The target is the S subunit of a bacterial restriction endonuclease, or possibly one domain of it. Its site combines a largely hydrophobic helical surface with an exposed strand, and a 69-residue minibinder meets these with two helices and a short strand. Nothing here rests on binding measurements; all structures and effects are predicted.

Target sequence: MLRAGKAIRRSEISPSRTSVYHFPAFGGNGIRGFVKESSNPGKTVLIGRQGALCGNVNWASEEFYATEHAIVATPSDEVNVRWAFHMLKKMDLHQFATKSAQPGLSVNRLNSVPIPIPPLEEQQRIVNILDKFDALVNDLTSGLPAEIEARRKQYEYYRDQLLTFKELSA

Starting binder: MSWWFALLEAMLEILRDLFEEARKEGRPISEKTREDFEEAQRLVKDFMEDPPDFGKWRWFYADGRPPSR

Folding the sequences together gives this model.
């Protein structure tokens, strides 16, 4: 299930996290600040729906607030939420955005994107591999020279190819 | 499945190169990072020895609708 979040006034968003403004607020390009009340539980996939970076896919590990520029993905019981994250992230959802000075991505457009759904056990096995790989790449590439950035791009290319499951396509 | 397995091996090789580069530059590598790499190698080995049956996979739309065919 895909649902856009709800607008909130700028005055209700703190640029930094405090004990009162505790919950990250997600906009069209990740976290835009912190708010007093959450709208959603953690472990959730978010898609930016507006702006130059619409189609970006983010992960919320803890409770958060989804603004109107964030689409919340809540998969069915047959879909591991990390599996959904990986599939959506590799798909380059920006390709489905409107081509204008203010690009936008609609929920109806995203609902037409097919996603492969293996048995949950197989989803978990693949997710375990991918989550370990991504963590390792991020750990080993922090503070980068240019050569390491090239290897990160090469890794991302192979990961995207892997998740296309080319041999399953007719 | 050799093409898909070749991609997994390529990803492991990139990780190995990144480890070696961090070591050459003297960057510290945490015990957790080393343990995660060993676990990643084990997960890939187990996966290649017992690969999934891709013929059982189904395609669904993002809203949960089954594919038409």
């Amino acid at each position: 299930m895909l649902r856009a979040g709800k607008a909130i006034r700028r005055s209700e968003i703190s640029p930094s996290r405090t004990s009162v403004y505790h919950f990250p607020a997600f906009g069209g390009n990740g976290i835009r600040g912190f708010v007093k009340e959450s709208s959603n539980p953690g472990k959730t996939v978010l898609i930016g729906r507006q702006g130059a970076l619409c189609g970006n896919v983010n992960w919320a590990s803890e409770e958060f607030y989804a603004t109107e520029h964030a689409i919340v993905a809540t998969p069915s019981d047959e879909v591991n939420v990390r599996w959904a994250f990986h599939m959506l992230k590799k798909m380059d959802l920006h390709q489905f955005a409107t081509k204008s000075a203010q690009p936008g991505l609609s929920v109806n457009r995203l609902n037409s994107v097919p996603i492969p759904i293996p048995p949950l056990e197989e989803q978990q096995r693949i997710v375990n591999i991918l989550d370990k790989f991504d963590a390792l790449v991020n750990d080993l590439t922090s503070g980068l020279p240019a050569e390491i950035e090239a290897r990160r791009k090469q890794y991302e290319y192979y990961r995207d190819q892997l998740l296309t499951f080319k041999e399953l396509s007719a | 499945m050799s093409w898909w397995f070749a991609l997994l091996e390529a990803m492991l090789e990139i990780l190995r190169d990144l480890f070696e580069e961090a070591r050459k530059e003297g960057r510290p590598i945490s015990e957790k990072t080393r343990e995660d790499f060993e676990e990643a190698q084990r997960l890939v080995k187990d996966f290649m020895e017992d690969p999934p049956d891709f013929g059982k996979w189904r395609w669904f739309y993002a809203d949960g609708r089954p594919p038409s065919r």

The binder's first helix lies along target F133, Y155, Y158 and L162, its second crosses target I129 to L136, and its strand pairs with target I115 and I117. Each step mutates the best binder so far, called the parent.

## Step 1: positions 10, 57 and 61

A10->K, W57->F and Y61->D together are predicted to stabilize the complex, and all are kept. In the first helix, K10 rests against target Y158, as alanine did. The smaller loop ring of F57 retains target W83, P118 and F165 but releases P116 and I126. D61 gives up tyrosine's contact with target S112 and only grazes the surface. No single mutation can take the credit.

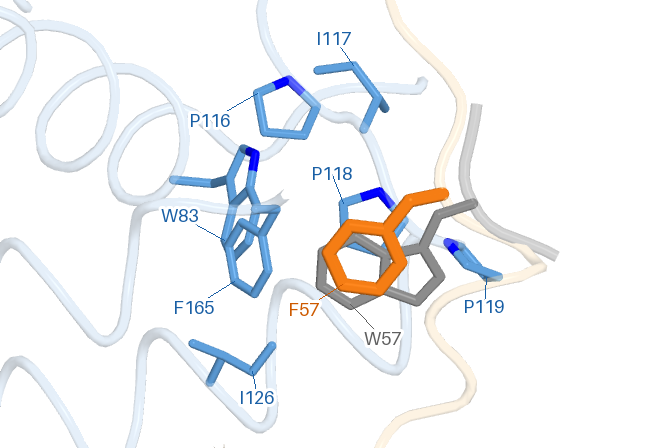
W57->F near target W83, P118 and F165, with the old side chain gray, the new one orange and target residues blue. The close-ups each come from a single predicted structure, whose polar contacts are dashed; the discussion ignores those that don't recur across predictions.

## Step 2: position 60

With F60->I, computed binding goes up, giving a new parent. Both residues hydrogen-bond to the backbone of target I115 and touch I117, while binder F57 and R58 now also lean on I117. Isoleucine's branched side chain suits strands and may help this segment settle.

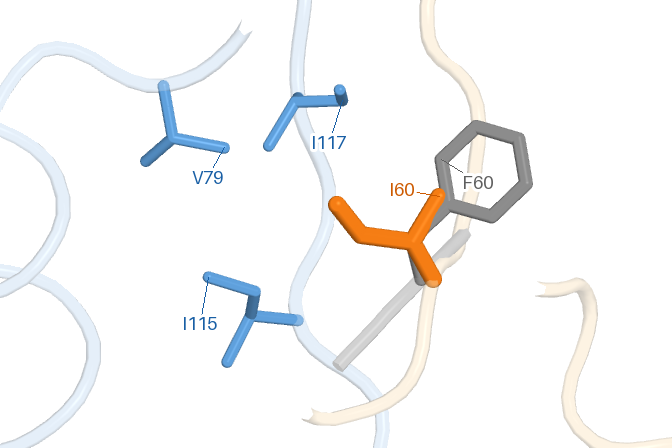
F60->I beside target V79, I115 and I117.

## Step 3: positions 14, 52 and 58

The calculation disfavors I14->T, P52->V and R58->E as a set, so the parent stays. In the first helix, T14 keeps target Y155 but loses Q154 and Y158. Loop residue V52 only brushes target E122, where proline rested. On the strand, E58 preserves backbone pairing but forfeits arginine's salt bridge to target E78, a plausible cost of reversing the charge.

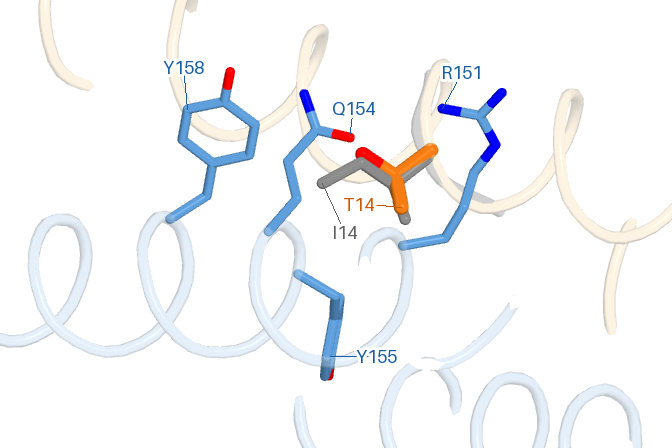
I14->T with target R151, Q154, Y155 and Y158.

## Step 4: positions 36, 47 and 58

Combining D36->A, F47->L and R58->E is predicted to be harmful, and none is kept. In the second helix, A36 cannot form the salt bridge to target K132, and L47 falls short of target I126. E58 loses all persistent contact, including its backbone bond to target I117. Both disfavored sets share R58->E, which makes it a suspect, though it is never tested alone.

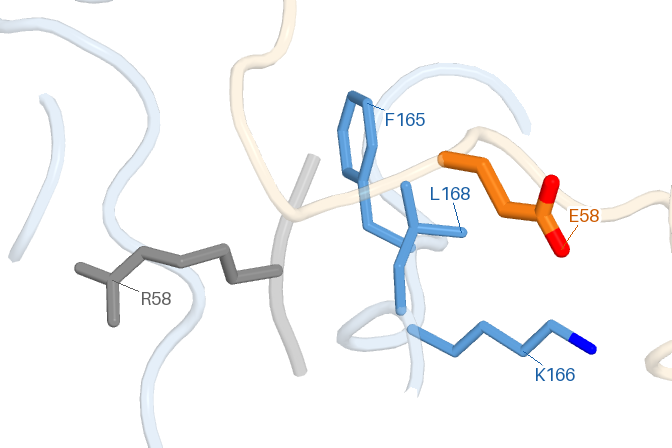
R58->E near target F165, K166 and L168, with the old binder overlaid on the new pose.

## Step 5: position 14

I14->T alone leaves computed binding essentially unchanged, and isoleucine stays. Threonine again touches only target Y155. The lost contacts with Q154 and Y158 therefore seem dispensable, pointing to the other mutations, or the combination, as the cause in step 3.

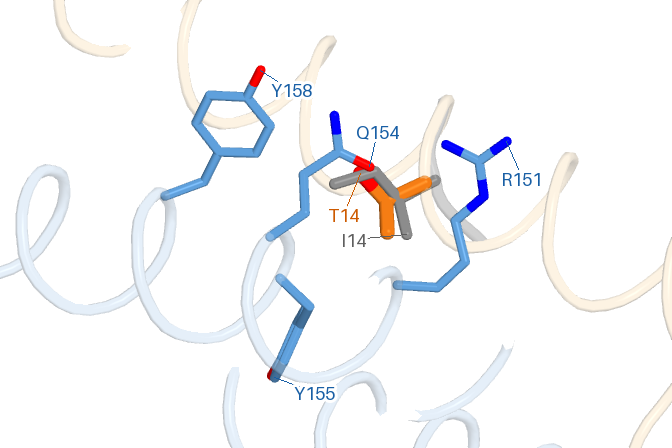
I14->T beside target R151, Q154, Y155 and Y158.

## Step 6: positions 4 and 62

W4->F with A62->L is predicted to be advantageous, and both carry forward. Near the start of the first helix, F4 holds target I126 and L162, adds F165, and trades a hydrogen bond to target L162 for one from its own backbone to E167. Just past the strand, L62 leaves target N111 and reaches L88 and I115 while keeping L2. Better burial of nonpolar surface could contribute at either position.

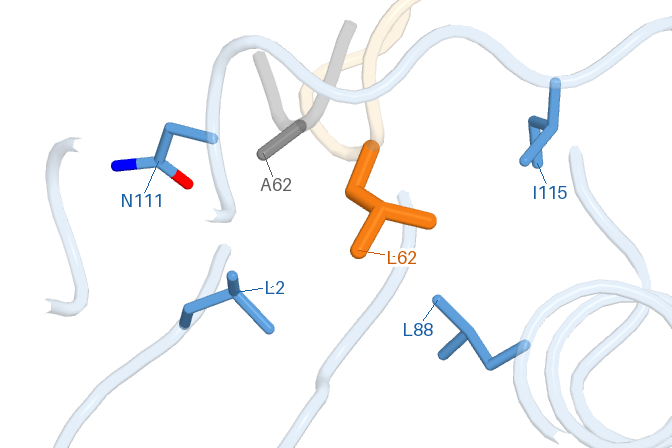
A62->L among target L2, L88, N111 and I115.

## Step 7: positions 15, 52 and 63

The calculation favors L15->I, P52->V and D63->K together, making this the parent. Helical I15 covers the same target F133, L136 and V137 as leucine, and V52 takes over proline's contact with target E122. Loop residue K63 exchanges a hydrogen bond to the backbone of target M1 for contact with M1 and N111. These modest shifts do not clearly explain the gain.

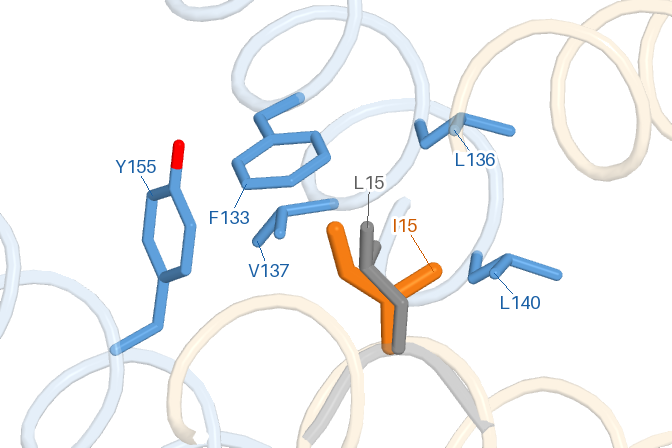
L15->I facing target F133, L136, V137, L140 and Y155.

## Step 8: position 42

R42->E is predicted to be harmless but no improvement, so it is dropped. Neither side chain at this second-helix position engages the target, which probably explains why the charge can flip. Nearby, binder E39 gains a salt bridge to target K132 without evident benefit.

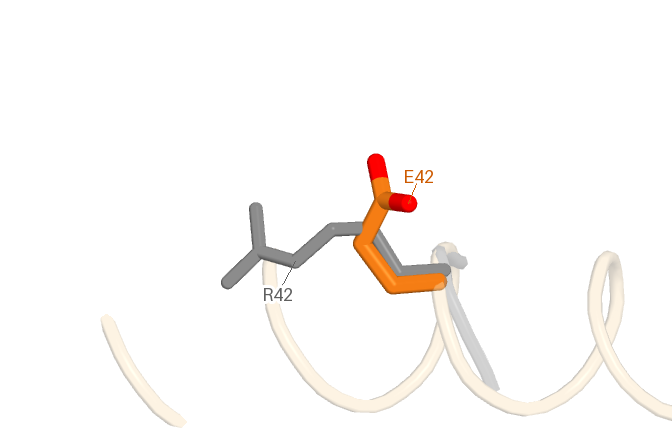
R42->E, with no target residue close enough to be drawn.

## Step 9: positions 17 and 36

Computed binding holds level with D17->E and D36->A, and the parent stands. In the first helix, E17 loses aspartate's salt bridge to target R151. A36 keeps target L136 and sheds both the bridge to K132 and an unfavorable approach to D139. These bridges may be worth little because they compete with water, or the relieved repulsion may offset their loss.

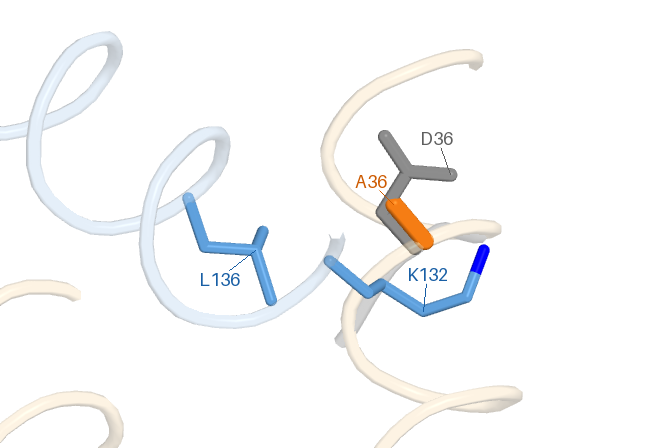
D36->A beside target K132 and L136.

## Step 10: position 43

L43->M is predicted to be tolerated, with no gain to carry forward. The longer side chain extends from the second helix beyond target I129 to N128 and K132. These added neighbors are polar and probably offer little hydrophobic burial.

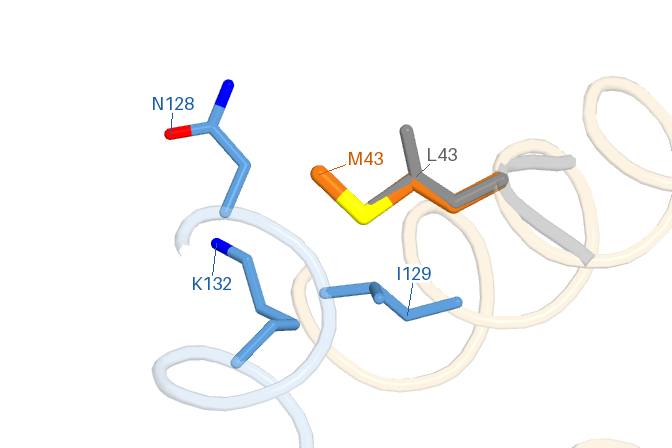
L43->M with target N128, I129 and K132.

## Step 11: positions 8 and 54

L8->I plus F54->I is predicted to destabilize the complex severely, and both are discarded. In the first helix, I8 retains target F133 and L162 but loses I129. In the loop, phenylalanine covered target F165, E167 and L168, whereas I54 scarcely reaches F165. The backbone bonds from binder W3 and F4 to target E167 also vanish. The target's tail appears to lose its support, though the two mutations cannot be separated.

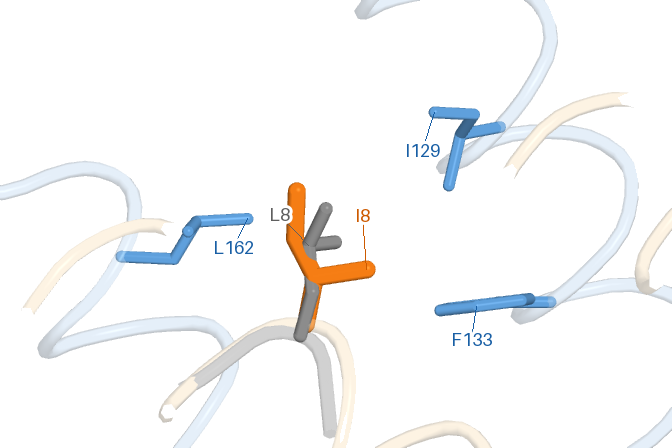
L8->I among target I129, F133 and L162.

## Step 12: positions 43, 57 and 60

With L43->E, F57->W and I60->Y, computed binding goes down, so the parent remains. E43 forms a salt bridge to target K132 as binder D36 loses its own, and places a charge beside hydrophobic target I129. W57 gains target I126 but releases I117 and L168, and the binder's backbone bonds to E167 disappear. Y60 keeps its strand pairing without touching target I117. Its part is uncertain, but step 2 also favors isoleucine over a ring here.

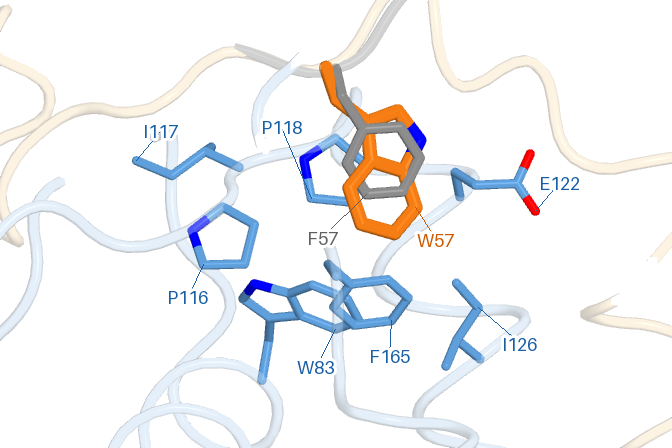
F57->W surrounded by target W83, P116, P118, I126 and F165.

## Step 13: positions 18 and 43

Pairing L18->M with L43->M makes no appreciable difference to the calculation, and neither is kept. Late in the first helix, M18 retains target V137, L140, T141 and R151, missing only I148. M43 repeats its contacts from step 10. Both sites seem to accept a flexible hydrophobic substitute.

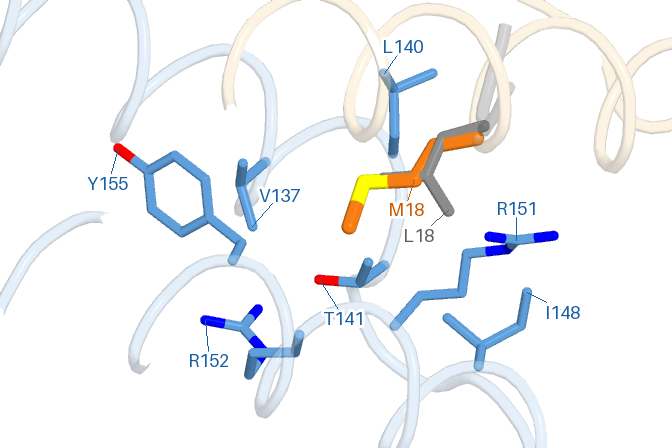
L18->M near target V137, L140, T141, I148 and R151.

## Step 14: positions 14 and 43

I14->T with L43->M is predicted to be harmless, without displacing the parent. T14 now touches target R151, Q154 and Y155 but again misses Y158, while M43 spans target N128, I129 and K132. The result agrees with each mutation's neutral showing alone.

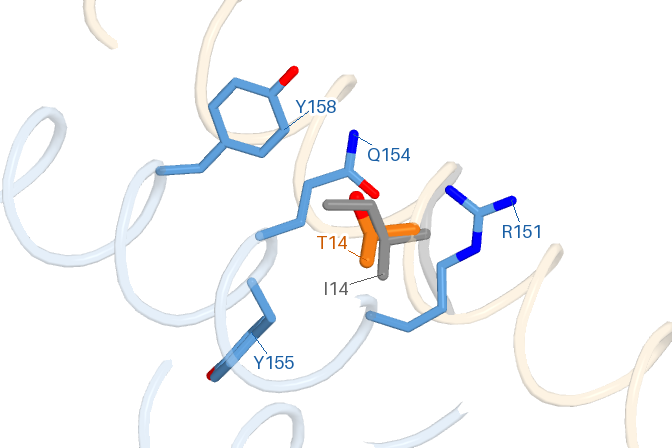
I14->T alongside target R151, Q154, Y155 and Y158.

## Step 15: position 10

K10->N is predicted to be highly damaging, and lysine stays. Both residues touch target Y158, so the local contacts do not explain the drop. Farther away, binder W3 leaves target K166, and both W3 and F4 lose their backbone bonds to E167. Asparagine supports helices less well than lysine or the original alanine, so it may unsettle the start of this helix.

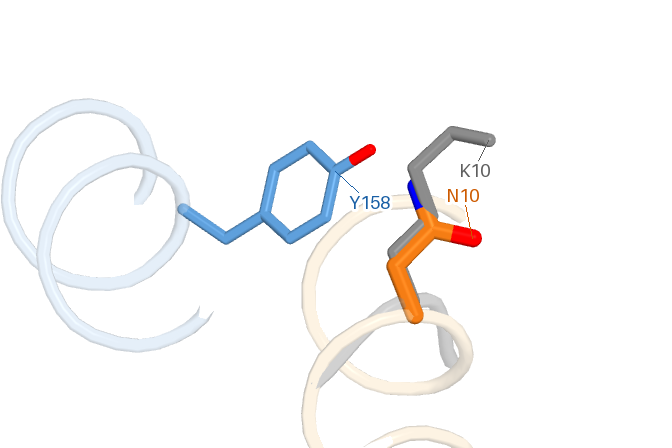
K10->N next to target Y158.

## Step 16: positions 4, 50 and 62

F4->W, D50->N and L62->A are jointly disfavored by the calculation and are dropped. W4 keeps its hydrophobic neighbors but bonds to target L162 instead of E167. Loop residue N50 retains its backbone bond to target R125 but lacks the charge for a salt bridge. A62 withdraws from target L2, L88 and I115 toward N111. Reversing step 6 plausibly contributes, although D50->N may share the cost.

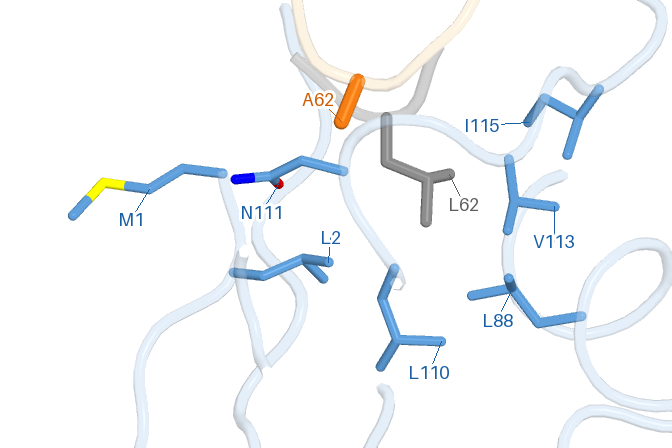
L62->A near target L2, L88, N111 and I115.

## What the target asks of a binder

The best design comes from step 7 and includes the mutations of steps 1, 2 and 6. Its predicted binding is far better than the starting binder's, and the interface is modelled with confidence.

Final binder: MSWFFALLEKMLEIIRDLFEEARKEGRPISEKTREDFEEAQRLVKDFMEDPVDFGKFRWIDLKGRPPSR

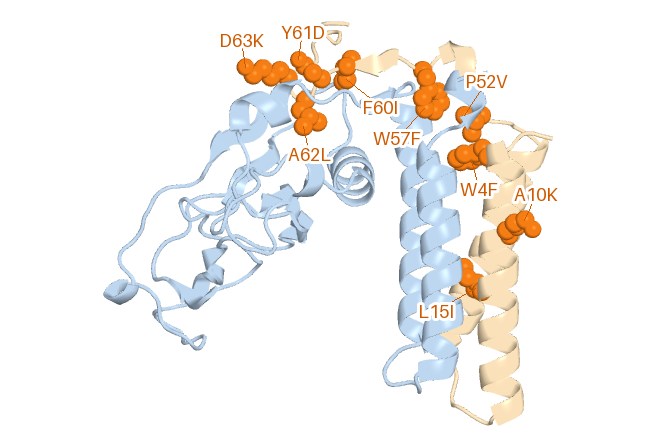
The final complex, with the target pale blue, the binder pale orange and side chains that differ from the start as orange spheres.

The predictions favor a hydrophobic first-helix face, here binder L7, L8, M11, I15 and L18, over target F133, V137, Y155, Y158 and L162, with binder F47 covering target I126 and I129. Binder F4, F54 and F57 gather their rings around target F165. Every disfavored step after step 7 loses the backbone bonds to nearby target E167, though that may be a symptom rather than a cause.

Along target I115 and I117, the calculation favors backbone pairing with isoleucine at binder position 60. The best design flanks it with R58, facing target E78, and L62, reaching target L2 and L88. Binder positions 14, 17, 18, 36, 42 and 43 accept some substitution without predicted benefit.

The clearest thing to avoid is asparagine at binder position 10, where lysine is strongly favored. Evidence from combined mutations also argues against glutamate at 58, isoleucine at 8 and 54 together, and a return to tryptophan at 4 or 57 or alanine at 62.